The starting design was an antibody Fv set against a bacterial AMMECR1 domain-containing protein. All structures and effects on binding described here were computed, and none has been tested by experiment.

Target sequence: MAEAVGTGPAAYLDESQRKSLLGIARRALEGYVGAGKIPSGEEPQGKLAAPGAAFVTLTKKGRLRGCIGYTEAVAPLYKVVQECAVAAATEDPRFPPVSPMELPSLRVEISVLTPLFPIRPEEVEVGRHGLMVAQGRMRGLLLPQVPVEWGWDRETFLDQACVKAGLPPAAWRHGATLRAFTAEVFAEE

Starting design: VH: EVQLVESGGGLVQPDGSLRLSCAVSGYTSEILLNYNWIRQTPGKGLEWVASVDGYGATDYNPSVKGRITISRDGSKNTFYLQMNSLRAEDTAVYYCAKPLNFGESLLFLVWGQGTLVTVSS VL: DIQLTQSPSSLSASVGDRVTITCRASKSNGFNLSNYLNWYQQKPGRAPKLLIYAASNLKSGVPSRFSGSGSGTHFTLTISSLQPEDFATYYCQQSFTVTLTFGQGTKVEIK

Structure prediction before any mutation:
Amino acid sequence: MAEAVGTGPAAYLDESQRKSLLGIARRALEGYVGAGKIPSGEEPQGKLAAPGAAFVTLTKKGRLRGCIGYTEAVAPLYKVVQECAVAAATEDPRFPPVSPMELPSLRVEISVLTPLFPIRPEEVEVGRHGLMVAQGRMRGLLLPQVPVEWGWDRETFLDQACVKAGLPPAAWRHGATLRAFTAEVFAEE
Amino acid sequence: EVQLVESGGGLVQPDGSLRLSCAVSGYTSEILLNYNWIRQTPGKGLEWVASVDGYGATDYNPSVKGRITISRDGSKNTFYLQMNSLRAEDTAVYYCAKPLNFGESLLFLVWGQGTLVTVSS
Amino acid sequence: DIQLTQSPSSLSASVGDRVTITCRASKSNGFNLSNYLNWYQQKPGRAPKLLIYAASNLKSGVPSRFSGSGSGTHFTLTISSLQPEDFATYYCQQSFTVTLTFGQGTKVEIK
């Protein structure tokens, strides 16, 4: 049961699951950067093995060092996190690849995207919700930070999600399928 | 390091068929497998051909839809381009490429060396 | 689909010259394409290599003489002082639509 603390809805992952996923990310990062191999023995259960979407962020001395994610929930969450950790370290175009000597100074942060849920346009909250708009095979996804970064209000955010899907801006007013998600963020100490 | 190696190119007659393969080595991704074929002709430069994502969904350039099929080996780090009813305009160097989803964009950071397909006239 | 037209198709330049290449998209549908517009360099016999992503951001390791600018549907790649290793073909690319498209290329040749 969720604890009635005045902070909001129940977390998607519990503390044990969050620690396990951080450990999985760290082992993948260190295995690949150090020895060129992602460990093959991870076998988590439950939500960590269910389809999921996530971002992995690496920081070094409080500054961004890499951030890569995968937004389609079609593969096991723990594998998404493994591969995003490695990609954040080695493929982020903003930075040179992480060297083995850097590993002790990196901090791992994970953003897990919640499953998509139906939402009405008036319920959308800029800065909290990401959006997925779909009609037939046309779909588009915008992350929660996008409208904040661009200074969009709620209706502009909805318009832009439709445009991302290849739809007219006002399609959300005319019955395009609208779903939302949120992100749960947790990091190594 | 991820490496992509194309194979299966060669000379083929018009209306013939050819199957290209792309082998992925170094880093074995099961999820960030959004692999693409991109071809290059002297007249048109670079042209995106097809993509397949981590769950098997495909997209095609309209210019090749119906003649060309992209697929992946579900248990191996290999993906394919099956080309049928080949025409002279399909003569090109074919690259496989692994994109990175970065921000709102798709970036092609890793490319193979290319394999030449020549459709004889 | 969004078509990309580069200008010029080719140019001849000397080492030290400032080079400007433009890329124009056929439409924007009312939005700024800069987040989706990338630039690649290709040397003969080699695969393309990413230089600039999201219109203006240099990939790590790319020399600072390269710069990108533009917004909406009009974008520019500039090489401030051409070096011998910069003689290549340059492509813009958009990833906004499912059908990914490249510009036709701009060949930069030694004069």

Numbering runs sequentially along each chain. Antibody residues are marked VH or VL, and the rest belong to the target.

CDR-H1 lay against a target helix, with VH Ser29 to Leu32 gathered around Glu83. In CDR-H3, VH Lys98 formed a salt bridge with Glu91, while VH Leu100 and Phe102 covered Ile68. VL touched the Pro93 loop and, separately, Val163 and Lys164. This design was the first template, the best so far, on which each variant was built and against which it was judged.

## VH Asp53→Gln + Asn101→Thr

VH Asp53 sat near the like-charged Glu72, and VH Asn101 grazed Gly69 and Tyr70. The pair of changes was predicted to be deleterious. The glutamine found no stable partner, and the threonine only brushed Ile68 and Gly69. Removing an apparent repulsion was not enough, though neither change could be blamed alone.

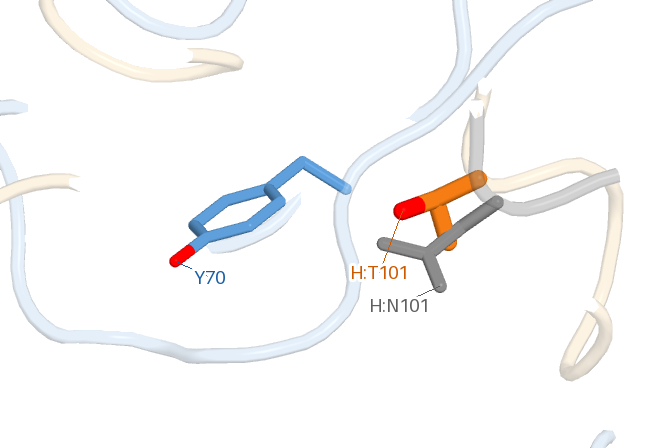
VH Asn101→Thr near Tyr70, with the old side chain gray, the new one orange and the target blue. Each close-up shows one of several predicted models, with close polar atoms joined by dashes; the description keeps to bonds found in a majority of the models.

## VH Tyr55→Ile

In CDR-H2, VH Tyr55 rested on Val74. The predicted effect was neutral. Isoleucine made only glancing contact with Val74, suggesting that the ring had contributed little.

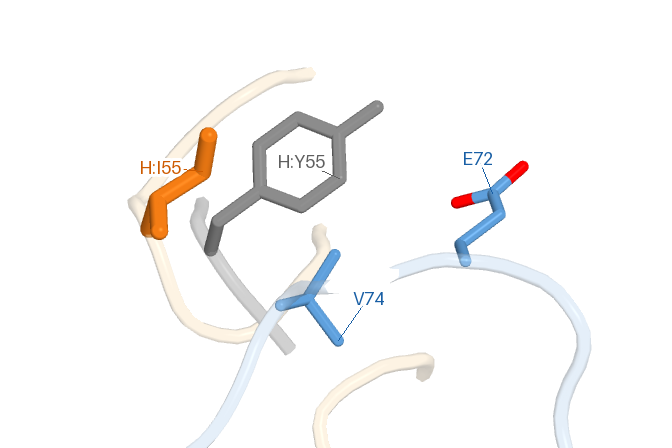
VH Tyr55→Ile beside Glu72 and Val74.

## VH Leu32→Arg

VH Leu32 lay against Tyr70 and Glu83, and its backbone hydrogen-bonded to Glu83. This variant came out about level in the prediction. Arginine formed salt bridges with both Glu83 and Glu91, but these may only have repaid the lost packing and the cost of drawing charges out of water.

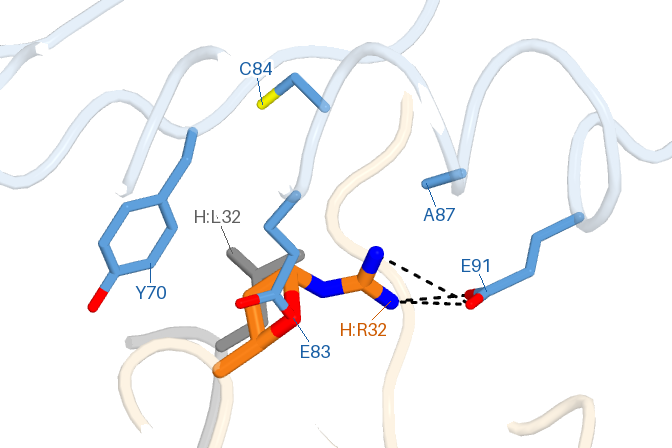
VH Leu32→Arg among Tyr70, Glu83 and Glu91.

## VH Leu100→Pro + VL Ser60→Pro

VH Leu100 contacted Ile68 and Glu91, while VL Ser60 touched Phe95 and shared a backbone hydrogen bond with Pro93. Together, the changes were predicted to diminish binding severely. The complex could no longer be modeled reliably. Proline restricts the backbone and lacks an amide hydrogen, so either loop may have been disrupted.

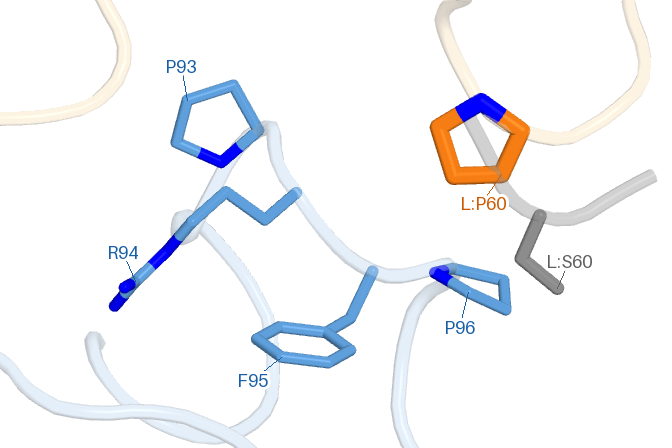
VL Ser60→Pro at the loop from Pro93 to Pro96.

## VL Lys59→Trp

VL Lys59, in CDR-L2, leaned on Pro93. The variant came out behind in the prediction. Tryptophan kept that contact, but VH Leu100 moved from Ile68 toward Pro93, VH Phe102 also left Ile68, and VL Tyr36 lost Lys164. The cost may have lain in these wider disturbances.

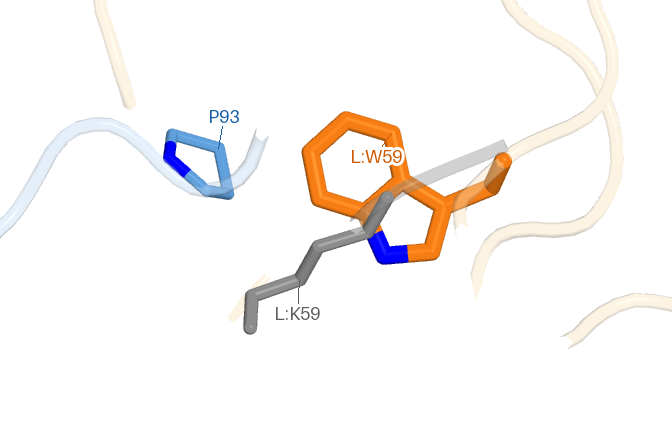
VL Lys59→Trp next to Pro93.

## VH Asn101→Asp + Phe102→Tyr

Next to the lightly engaged VH Asn101, VH Phe102 touched Ile68, Asp92, Pro93 and Arg94. The predicted effect was negative. Aspartate held no lasting contact, tyrosine merely skimmed Ile68, and VL Tyr36 lost Lys164. Either the added charge near an acidic surface or the added hydroxyl could have loosened the loop.

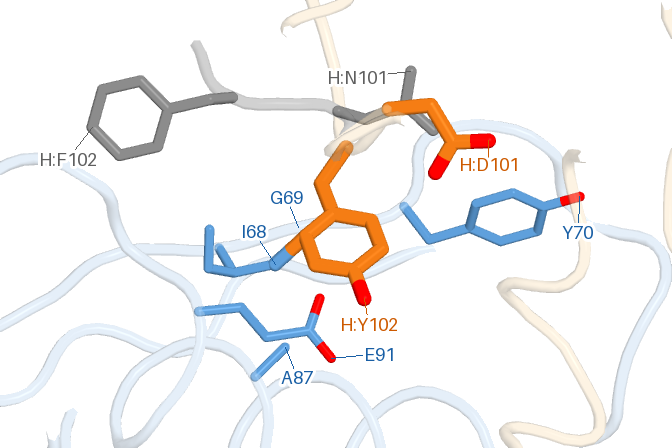
VH Asn101→Asp + Phe102→Tyr near Ile68, Tyr70 and Glu91, with the old binder overlaid on the new pose.

## VH Leu100→Ile

VH Leu100 spanned Ile68 and Glu91. This change was predicted to be beneficial, and the variant became the template. Isoleucine kept both partners, and its branch close to the backbone may have steadied CDR-H3. Elsewhere, VH Asp53 and Gly54 engaged Val74 and VH Leu33 reached Glu83, while CDR-H1 gave up other contacts, including the VH Ser29 hydrogen bond.

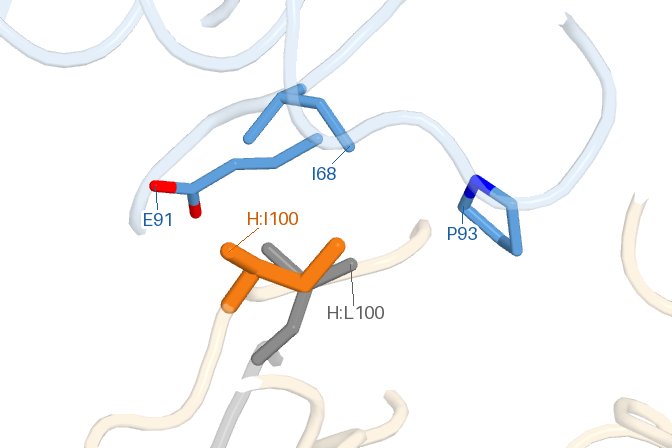
VH Leu100→Ile with Ile68, Glu91 and Pro93.

## VH Ile31→Val

In the new template, VH Ile31 only grazed Lys79. Shortening it was predicted to be neutral. Valine nestled against Ile38, Gln82 and Glu83, so additional contacts did not by themselves make a better design.

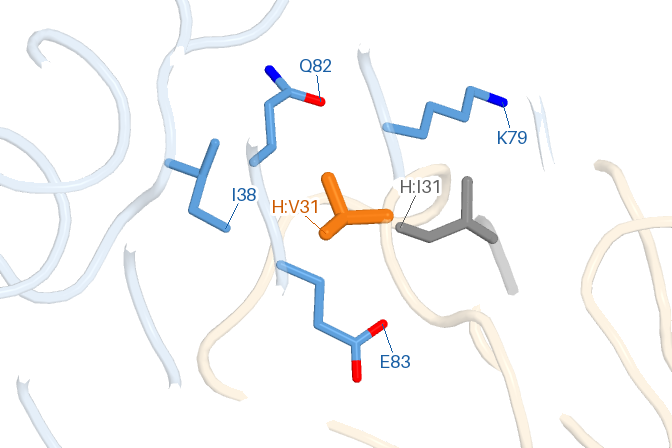
VH Ile31→Val among Ile38, Lys79, Gln82 and Glu83.

## VH Leu33→His + VL Lys59→Met

VH Leu33 sat against Tyr70 and Glu83, and VL Lys59 against Pro93. The prediction put this variant far behind. Histidine hydrogen-bonded to Glu91 and methionine retained Pro93, but the antibody shifted, and VH Asp53 and Gly54 released Val74. Either change might have been responsible.

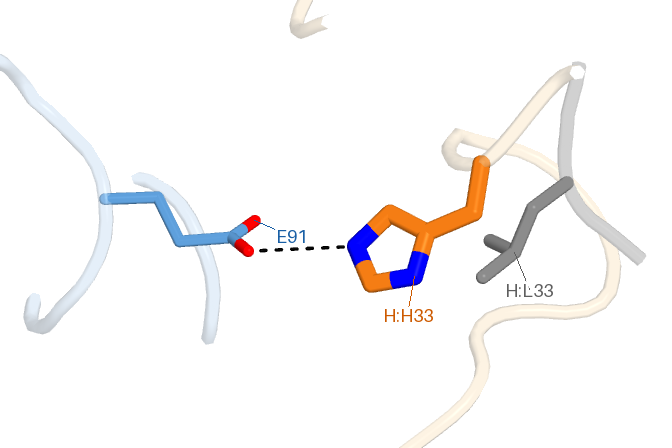
VH Leu33→His near Glu91, with the old binder overlaid on the new pose.

## VL Lys59→Tyr

Here the VL lysine touching Pro93 was the only residue changed. The predicted effect was strongly negative. Tyrosine still met Pro93, as an aromatic ring readily can, yet the same distant Val74 contacts disappeared and CDR-H1 rearranged. Touching the proline was apparently not all that the lysine did.

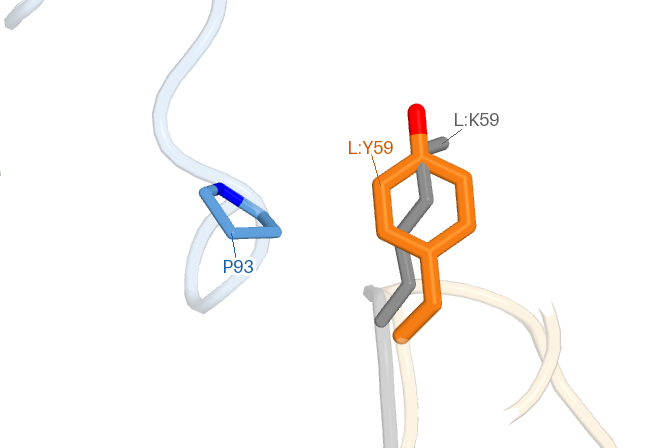
VL Lys59→Tyr beside Pro93.

## VL Lys59→Gln

Glutamine offered a flexible, polar but uncharged replacement for the lysine on Pro93. It was predicted to diminish binding greatly. Again Pro93 stayed in contact while the Val74 contacts were lost. Ring bulk therefore could not explain every loss at this position. The missing positive charge was a plausible common cause, although the lysine showed no salt bridge to the target.

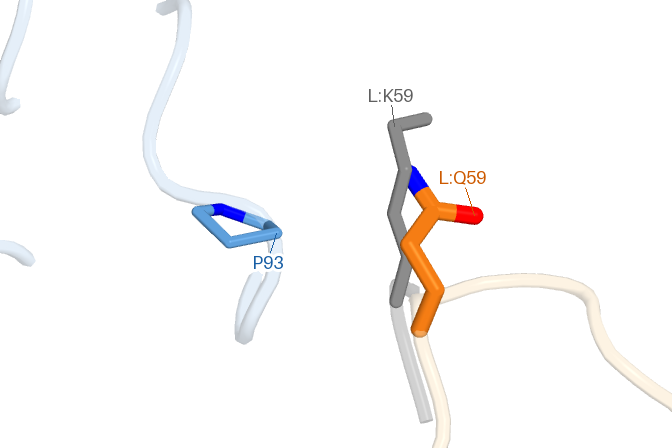
VL Lys59→Gln against Pro93.

## VL Ser34→Thr

VL Ser34, in CDR-L1, lightly touched Trp150. The change was predicted to boost binding and was carried into the template. Threonine had no persistent target contact in this model, so the contacts left the gain unexplained.

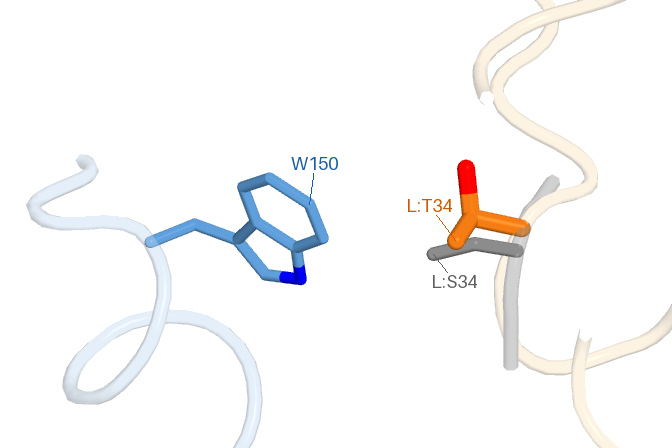
VL Ser34→Thr near Trp150.

## VH Gly103→Ile + VL Lys59→His

VH Gly103 brushed Phe55, Thr71 and Leu143, while VL Lys59 lay on Pro93. The combination was predicted to be highly deleterious. Histidine kept Pro93, isoleucine found no steady partner, and the pose moved, costing VH Glu1 and Tyr27 their hydrogen bonds to the target. The loop may have needed glycine's flexibility, but losing the lysine could have been sufficient.

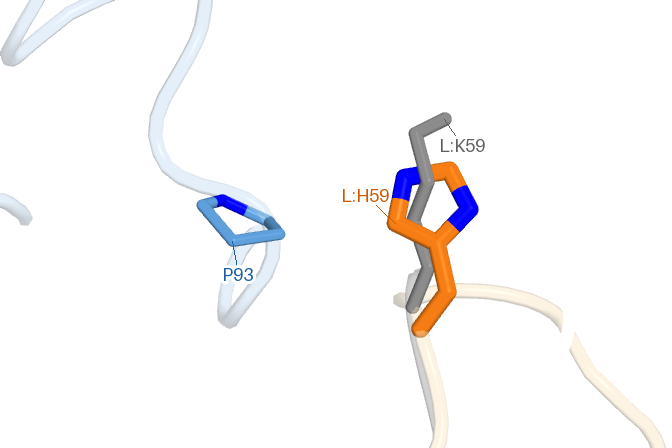
VL Lys59→His alongside Pro93.

## VL Phe31→Val + Tyr53→Ile

VL Phe31 contacted Val163, and the framework residue VL Tyr53 covered Pro93 and Arg94. This variant came out ahead in the prediction and became the template. Valine kept Val163, and isoleucine kept Pro93 but not Arg94. The antibody shifted, restoring hydrogen bonds from VH Ser29 and Glu30 to Glu83, although the latter also brought like charges together. Smaller hydrophobic side chains may have allowed a closer fit, but the two changes were not tested separately.

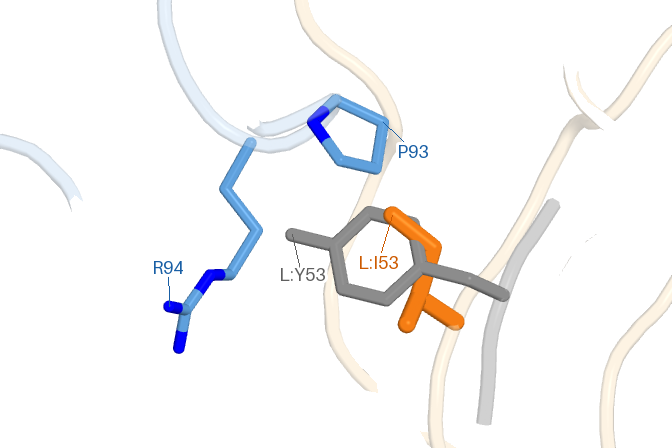
VL Tyr53→Ile by Pro93 and Arg94.

## The resulting design

That variant was the best overall. It carried VH Leu100→Ile and VL Phe31→Val + Ser34→Thr + Tyr53→Ile, and its predicted binding was far better than the starting design's, with a confidently modeled interface.

Final design: VH: EVQLVESGGGLVQPDGSLRLSCAVSGYTSEILLNYNWIRQTPGKGLEWVASVDGYGATDYNPSVKGRITISRDGSKNTFYLQMNSLRAEDTAVYYCAKPINFGESLLFLVWGQGTLVTVSS VL: DIQLTQSPSSLSASVGDRVTITCRASKSNGVNLTNYLNWYQQKPGRAPKLLIIAASNLKSGVPSRFSGSGSGTHFTLTISSLQPEDFATYYCQQSFTVTLTFGQGTKVEIK

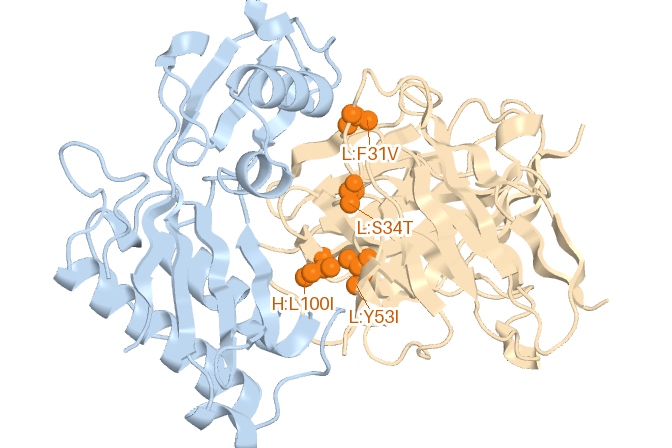
The final complex, with the target pale blue, the binder pale orange and the changed side chains as orange spheres.

## What the target wants

The predictions favored a binder that met Glu83 with hydrogen bonds from CDR-H1 and covered Tyr70 with hydrophobic VH Ile31 and Leu32, though valine and arginine, respectively, were tolerated. Salt bridges joined VH Glu30 to Lys79 and VH Lys98 to Glu91. Over Ile68, isoleucine was preferred to leucine at VH 100. In the final model, VH Glu104 also reached Leu141 to Leu143 and Lys164, a role never tested by a change.

Around Pro93, the favored arrangement was VL Ile53, Lys59 and the backbone hydrogen bond of VL Ser60. Val163 was met by hydrophobic VL Val31 and Phe96, and Trp150 by the small VL Thr34.

The clearest thing to avoid was replacing VL Lys59, since every variant that did so fell behind in the prediction. The double proline and the paired changes involving VH Asn101 were also disfavored. Overall, the predictions favored modest adjustments of shape with the existing charges left in place.